Client: The target is a DUF4258 domain-containing protein from Betaproteobacteria, possibly just one domain of it: MGMPNQPLPFKLNDVNLLRLIREAAADTARVFITKHAKQRMRERKITPTQVHDCLRRGNVSEPAHATAKGDWQCSITWRNAGDEITVVTVLMRDENGDWVVVVTVF

The starting binder is a nanobody, numbered sequentially along its chain rather than by an antibody scheme: QVQLVESGGGLVQAGGSLRLSCVVSGSINSVNLTGWYRQAPGKQRELVAAILSSGTTHYVDSVKGRFTISKDNAKKTVYLQMNSLKPEDTADYFCNLEMLTRSGDEVWGQGTQVTVSS

Predicted starting complex, target first:
Amino acid sequence: MGMPNQPLPFKLNDVNLLRLIREAAADTARVFITKHAKQRMRERKITPTQVHDCLRRGNVSEPAHATAKGDWQCSITWRNAGDEITVVTVLMRDENGDWVVVVTVF
Amino acid sequence: QVQLVESGGGLVQAGGSLRLSCVVSGSINSVNLTGWYRQAPGKQRELVAAILSSGTTHYVDSVKGRFTISKDNAKKTVYLQMNSLKPEDTADYFCNLEMLTRSGDEVWGQGTQVTVSS
Repeated sequence: MGMPNQPLPFKLNDVNLLRLIREAAADTARVFITKHAKQRMRERKITPTQVHDCLRRGNVSEPAHATAKGDWQCSITWRNAGDEITVVTVLMRDENGDWVVVVTVF
Repeated sequence: QVQLVESGGGLVQAGGSLRLSCVVSGSINSVNLTGWYRQAPGKQRELVAAILSSGTTHYVDSVKGRFTISKDNAKKTVYLQMNSLKPEDTADYFCNLEMLTRSGDEVWGQGTQVTVSS
């Protein structure tokens, strides 16, 4: 059983990153949709519910990569009822746990 | 209470460089996002670049490779280095701080004008 708030692993593949994102996104208080992402959502007529569904049910469409600062970034795409959205997300970890930051949407 | 003060704007020839500074004063939470936005006349204010409190950066496509966002935690300052400037970069540039909390509070600076002549 690992200690809470440990640094994110040096090496995460798409499957493990997606699992961590889905675990954090189960609590909407841990999902932060940036001002820029909200503007993009208005332009594309994407709802917060669709963004949360994408995080919970979507698949990696741009590979996971570590940022130089120890965060992990990927793109997640979800298709439902003829709609397709892609969410660019950063998983970051601090002493209180994981945060899912939605940087932009397409 | 948090305040943002921008500086570094001005008039520059196309192909030139400018460095914008955003000095943050006050107490902020440890998980935050600082962004530079710009607004040209008649257009919506749009993101240029952002930096997470961790240091992770994000750029819009139109500035990738030309602009660099960075921060100096000791000086509580976020910088935007703008190289290879184009006339379409002409805009008011605003610093924005988003505190990554349930409420999503944000603070804006007053803006600094960048004019790129052809």

How does it sit?

Consultant: Every structure and outcome here is a computed prediction, not a laboratory measurement. The binder's CDR1 and CDR2 lie mainly against the target's strands, with Val31 on target Met92 and Trp99, and Leu52 on target Val90, Met92 and Val101. Binder Ser54 and Thr56 hydrogen-bond to target Asp71. CDR3 covers target Phe32 through Lys35, while the framework meets the helix carrying Lys35, His36 and Gln39.

Client: Is complex formation favoured or disfavoured by the swap S53M?

Consultant: Disfavoured, the prediction says. Binder Ser53 in CDR2 only grazes target Met92. Methionine finds no stable partner, and the binder docks differently, perhaps because the longer chain doesn't fit the original arrangement.

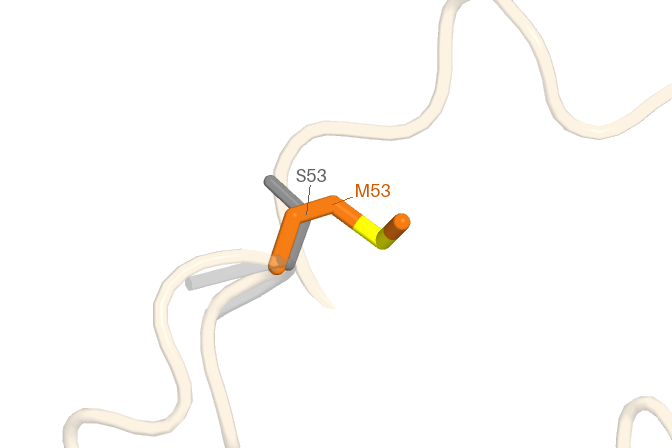
S53M, with the old binder laid onto the new pose and no target residue near enough to draw; close-ups show the old side chain in gray, the new in orange and target residues in blue. The close-ups each come from a single predicted structure, whose polar contacts are dashed; the discussion ignores those that don't recur across predictions.

Client: Suppose I say V31Q would impair recognition of the target. True?

Consultant: True, predicted recognition suffers badly. Binder Val31 rests against target Met92 and Trp99, and with glutamine no reliable docking emerges. A long polar side chain may be hard to accommodate beside those residues.

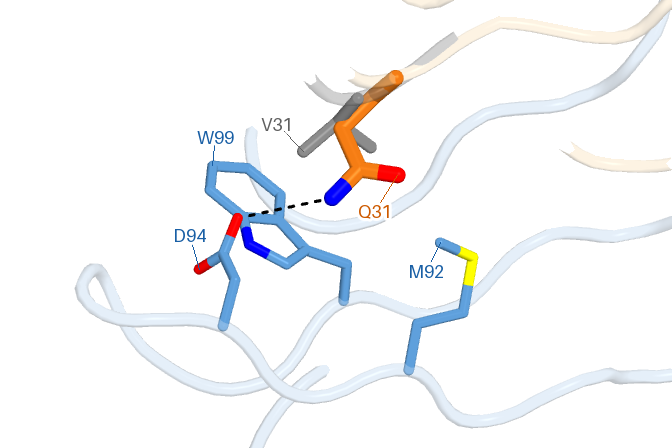
V31Q with target Met92, Asp94 and Trp99.

Client: Does S54I strengthen the binder's hold?

Consultant: No, predicted binding gets weaker. Binder Ser54 hydrogen-bonds to target Asp71, which isoleucine's side chain cannot do. It lies against target Gln73 instead, in a changed pose, and that contact seems a poor replacement.

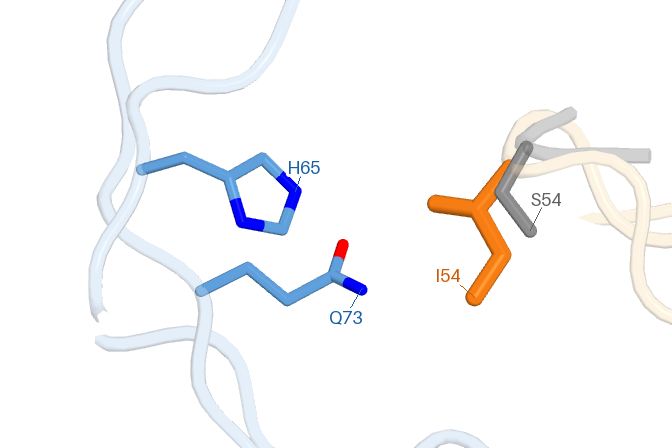
S54I with target His65 and Gln73, the old binder laid onto the new pose.

Client: Does L100Q improve complementarity at the interface?

Consultant: No, modelled binding worsens. Binder Leu100 in CDR3 covers the ring of target Phe32. Glutamine ends up elsewhere in a different pose, hydrogen-bonding to target Thr67 and Asp71 and making a backbone bond with Lys69. Those polar contacts apparently don't repay the loss of the original fit.

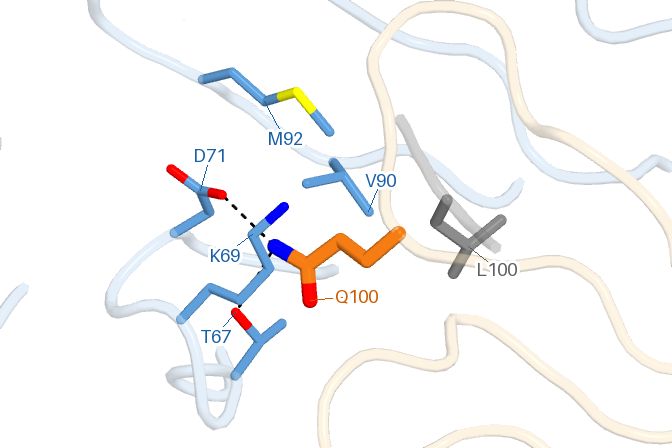
L100Q with target Thr67, Lys69, Asp71, Val90 and Met92, the old binder laid onto the new pose.

Client: What happens to binding if we go with E106W?

Consultant: It is predicted to get much weaker. Binder Glu106 in CDR3 forms a salt bridge with target Lys35. Tryptophan removes the charge and adds bulk, either of which could explain why no convincing complex remains.

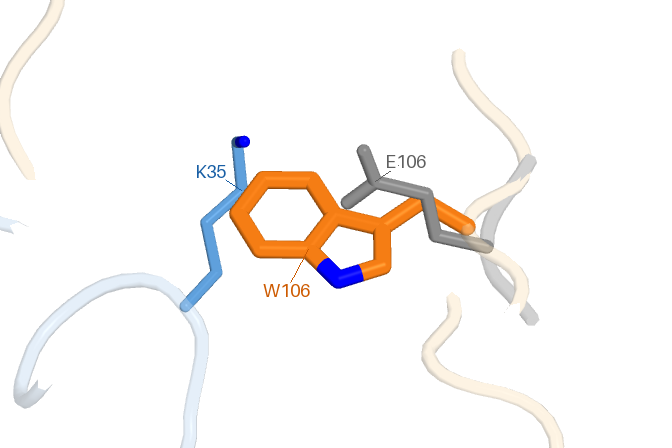
E106W with target Lys35, the variant laid onto the earlier design's pose.

Client: Does R102Y favour or disfavour the complex?

Consultant: It strongly disfavours it in the prediction. Binder Arg102 in CDR3 leans on target Ala29, while the tyrosine variant has no dependable placement. That modest contact doesn't explain so large a loss.

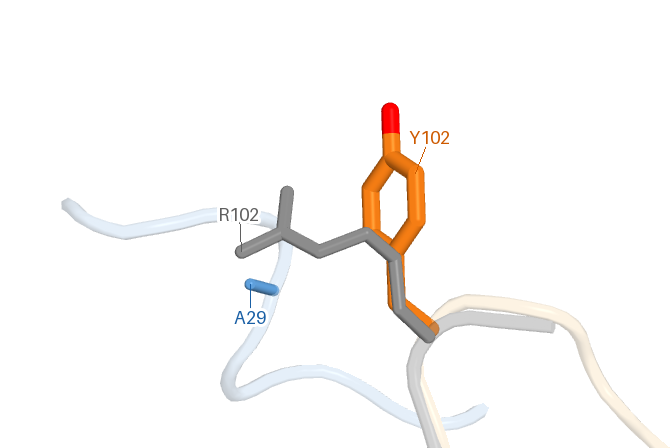
R102Y with target Ala29.

Client: T101A would impair recognition: true or not?

Consultant: Not true; predicted recognition improves, and this variant becomes the incumbent, the best design so far. Binder Thr101 in CDR3 only brushes target Phe32, and alanine makes no lasting contact here. The contacts leave the gain unexplained, though a smaller residue may let the loop settle more easily.

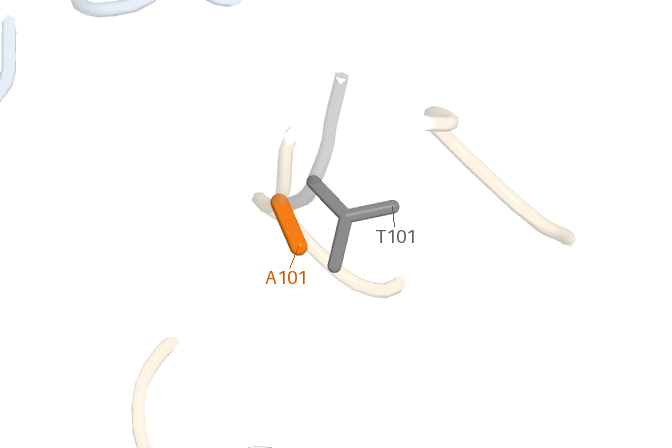
T101A, with no target residue near enough to draw.

Client: With Ala101 in place, does G55P tighten the hold?

Consultant: No, computed binding is far weaker, with no trustworthy pose. Binder Gly55 hardly reaches target Ala68, but it lies between Ser54 and Thr56, the CDR2 residues that bond to target Asp71. Proline restricts the backbone and may prevent the turn that positions them.

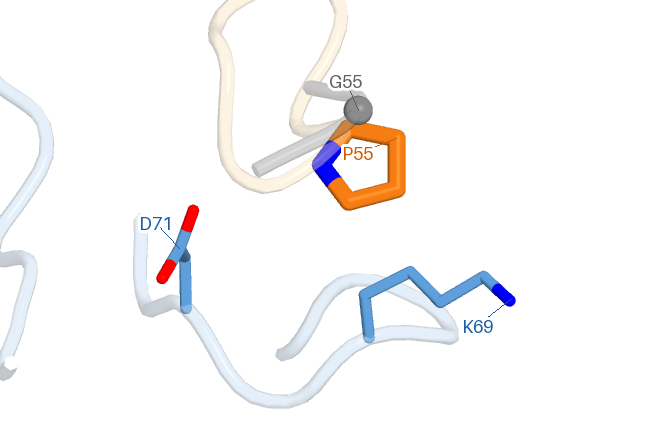
G55P with target Lys69 and Asp71.

Client: Does E106D make the interface more complementary?

Consultant: Yes, predicted binding improves, so the incumbent now carries T101A+E106D. Like glutamate, binder Asp106 lies against target Lys35 and forms the salt bridge. Framework Tyr37 now touches that lysine too. The shorter acid plausibly preserves the charge pairing while allowing closer packing around it.

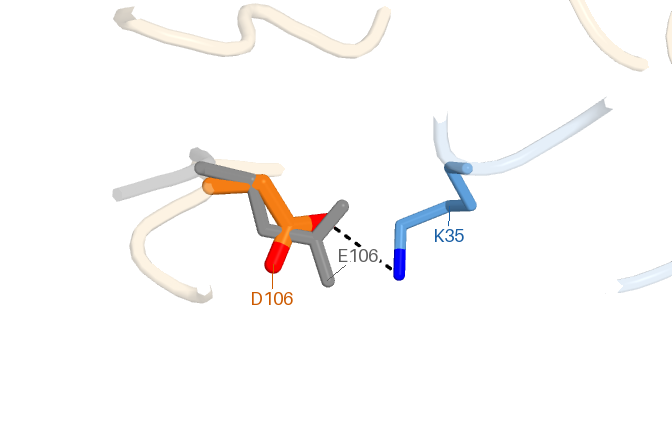
E106D with target Lys35.

Client: What does H58A do to binding?

Consultant: Modelled binding falls sharply. Binder His58 in CDR2 sits on target Val103, and alanine keeps no consistent contact. Binder Leu33 picks up target Phe32, but binder Tyr37 leaves target Lys35. A methyl group is probably too small to fill this spot.

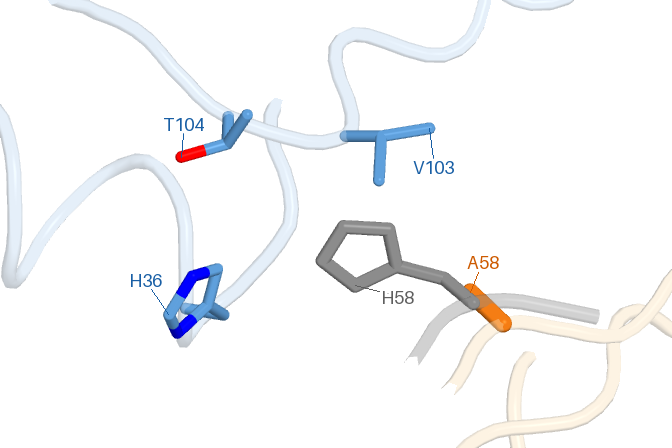
H58A with target His36, Val103 and Thr104.

Client: Is complex formation favoured or disfavoured by H58P?

Consultant: Neither; the prediction is about level, so the incumbent keeps histidine. Proline preserves the contact with target Val103. Neighbouring binder Tyr59 gains hydrogen bonds to target Thr34 and the Val103 backbone, and touches target His36, without a net benefit. Taken with alanine, this suggests that covering Val103 matters more than histidine's particular chemistry.

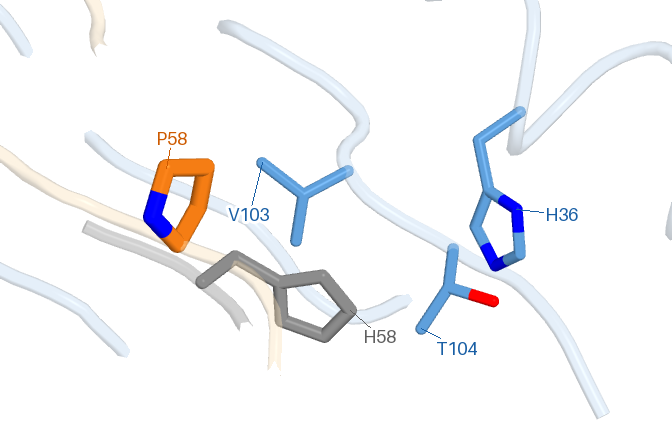
H58P with target His36, Val103 and Thr104.

Client: Is it true that S54A would impair recognition?

Consultant: True, and severely, according to the prediction. Alanine lacks the hydroxyl through which binder Ser54 bonds to target Asp71, and the binder finds no reliable position. Since alanine adds no bulk, the hydroxyl itself looks important.

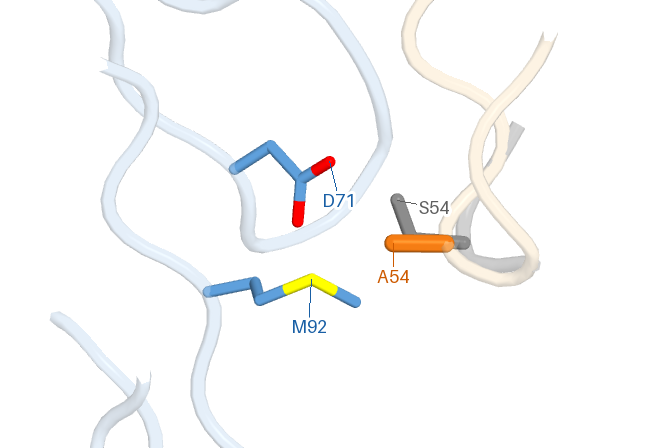
S54A with target Asp71 and Met92, the variant laid onto the earlier design's pose.

Client: Does S54E strengthen the hold on the target?

Consultant: No, expected binding is much weaker, again without a credible docking. Glutamate replaces a hydrogen-bond donor with a negative charge that would likely repel target Asp71. Isoleucine, alanine and glutamate all lack serine's ability to donate that bond.

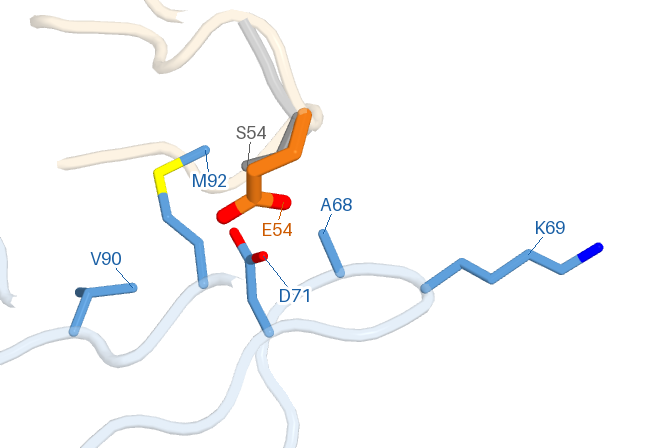
S54E with target Ala68, Lys69, Asp71, Val90 and Met92, the variant laid onto the earlier design's pose.

Client: Does L100V give a more complementary fit?

Consultant: No, predicted binding worsens. Binder Val100 keeps leucine's contact with target Phe32 and adds target Trp99, so lost partners don't explain it. With glutamine also falling short, the site may prefer leucine's combination of reach and nonpolar character.

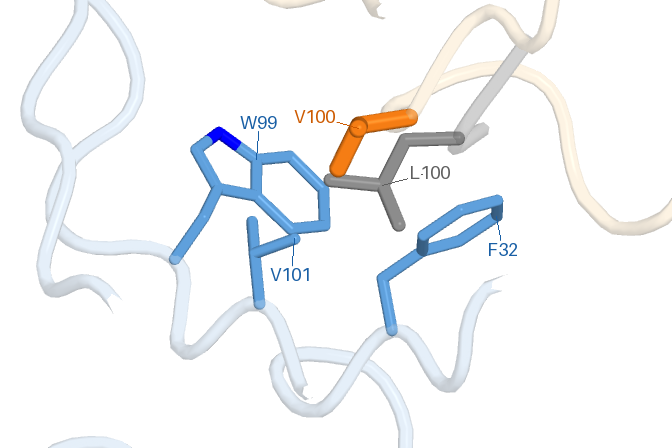
L100V with target Phe32, Trp99 and Val101.

Client: What happens if we go with T56V?

Consultant: Computed binding drops steeply. Valine has nearly threonine's shape and still lies against target Thr67 and Val90, but the hydrogen bonds to target Thr67 and Asp71 disappear. Binder Leu100 gains target Val101, while binder Tyr37 loses target Lys35. The missing hydroxyl is the likeliest cause.

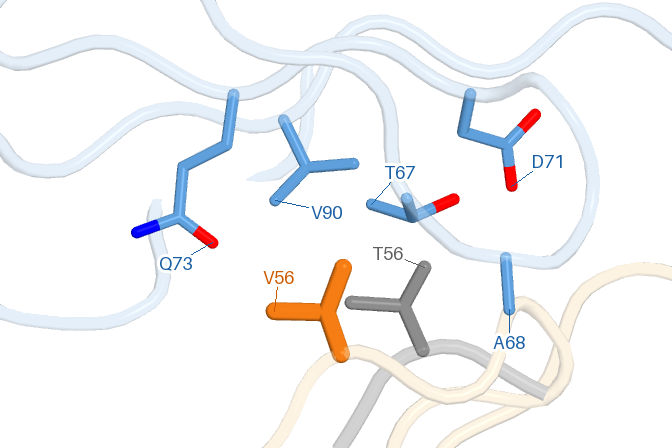
T56V with target Thr67, Ala68, Asp71, Gln73 and Val90.

Client: Is the complex favoured or disfavoured by S30R?

Consultant: Heavily disfavoured, as modelled. Binder Ser30 in CDR1 just skims target Asp94. Arginine makes a salt bridge with target Asp71 and a hydrogen bond to the target's Arg93 backbone. However, the pose shifts, parting binder Tyr37 from target Lys35 and binder Leu52 from target Met92. The new bridge seems to cost more in packing than it returns.

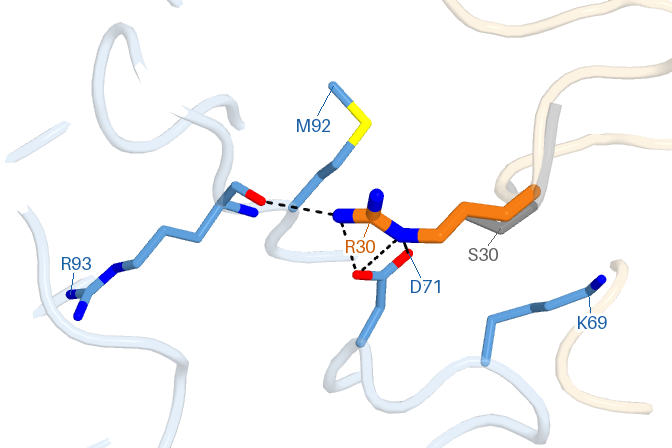
S30R with target Lys69, Asp71, Met92 and Arg93, the old binder laid onto the new pose.

Client: Suppose I say V31S would impair recognition. True?

Consultant: Not true; predicted recognition improves, and the swap joins the incumbent. Binder residue 31 trades its contact with target Met92 for a hydrogen bond to target Asp94. Binder Ser54 now touches Met92, binder Thr56 settles against target Asp71, and binder Tyr37 bonds to the target's His36 backbone. Given the glutamine result, the position seems to welcome polarity when the side chain is short.

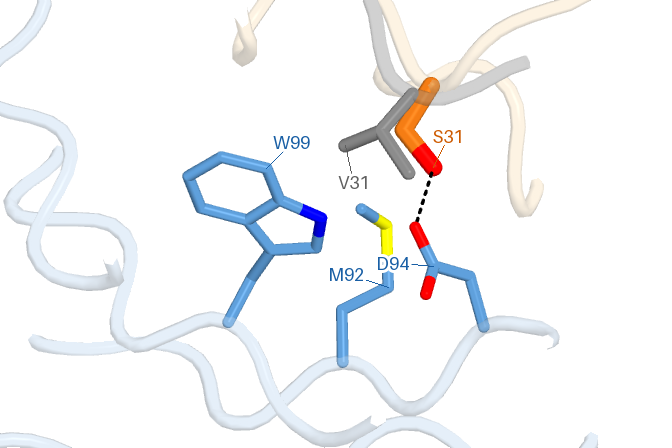
V31S with target Met92, Asp94 and Trp99.

Client: Which design comes out best overall?

Consultant: The one with V31S+T101A+E106D, which is predicted to bind far better than the start and has a confidently modelled interface: QVQLVESGGGLVQAGGSLRLSCVVSGSINSSNLTGWYRQAPGKQRELVAAILSSGTTHYVDSVKGRFTISKDNAKKTVYLQMNSLKPEDTADYFCNLEMLARSGDDVWGQGTQVTVSS

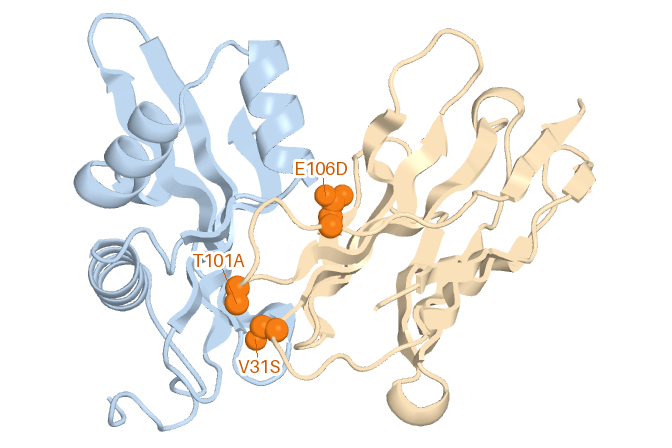
The whole final complex, with the target pale blue, the binder pale orange and the side chains that differ from the start as orange spheres.

Client: So what does this target want from a binder?

Consultant: The predictions favour small hydroxyl side chains facing its acids: binder Ser54 and Thr56 at target Asp71, and binder Ser31 at target Asp94. At target Lys35 they favour an acid in binder position 106, preferably aspartate, with binder Tyr37, Glu98 and Trp108 around the same lysine.

For the nonpolar surface, they favour Leu100 over target Phe32 and enough side chain at position 58 to cover target Val103, whether histidine or proline. Binder Leu52 sits on target Val90, Met92 and Val101, though no swap tests it. Alanine is preferred to threonine at 101, and Gly55 and Arg102 are best kept.

They argue against removing the hydroxyls at 54 and 56, stiffening the turn between them, or introducing long side chains at 30, 31 and 53. They also give no reward to new hydrogen bonds or salt bridges that come with a displaced binder.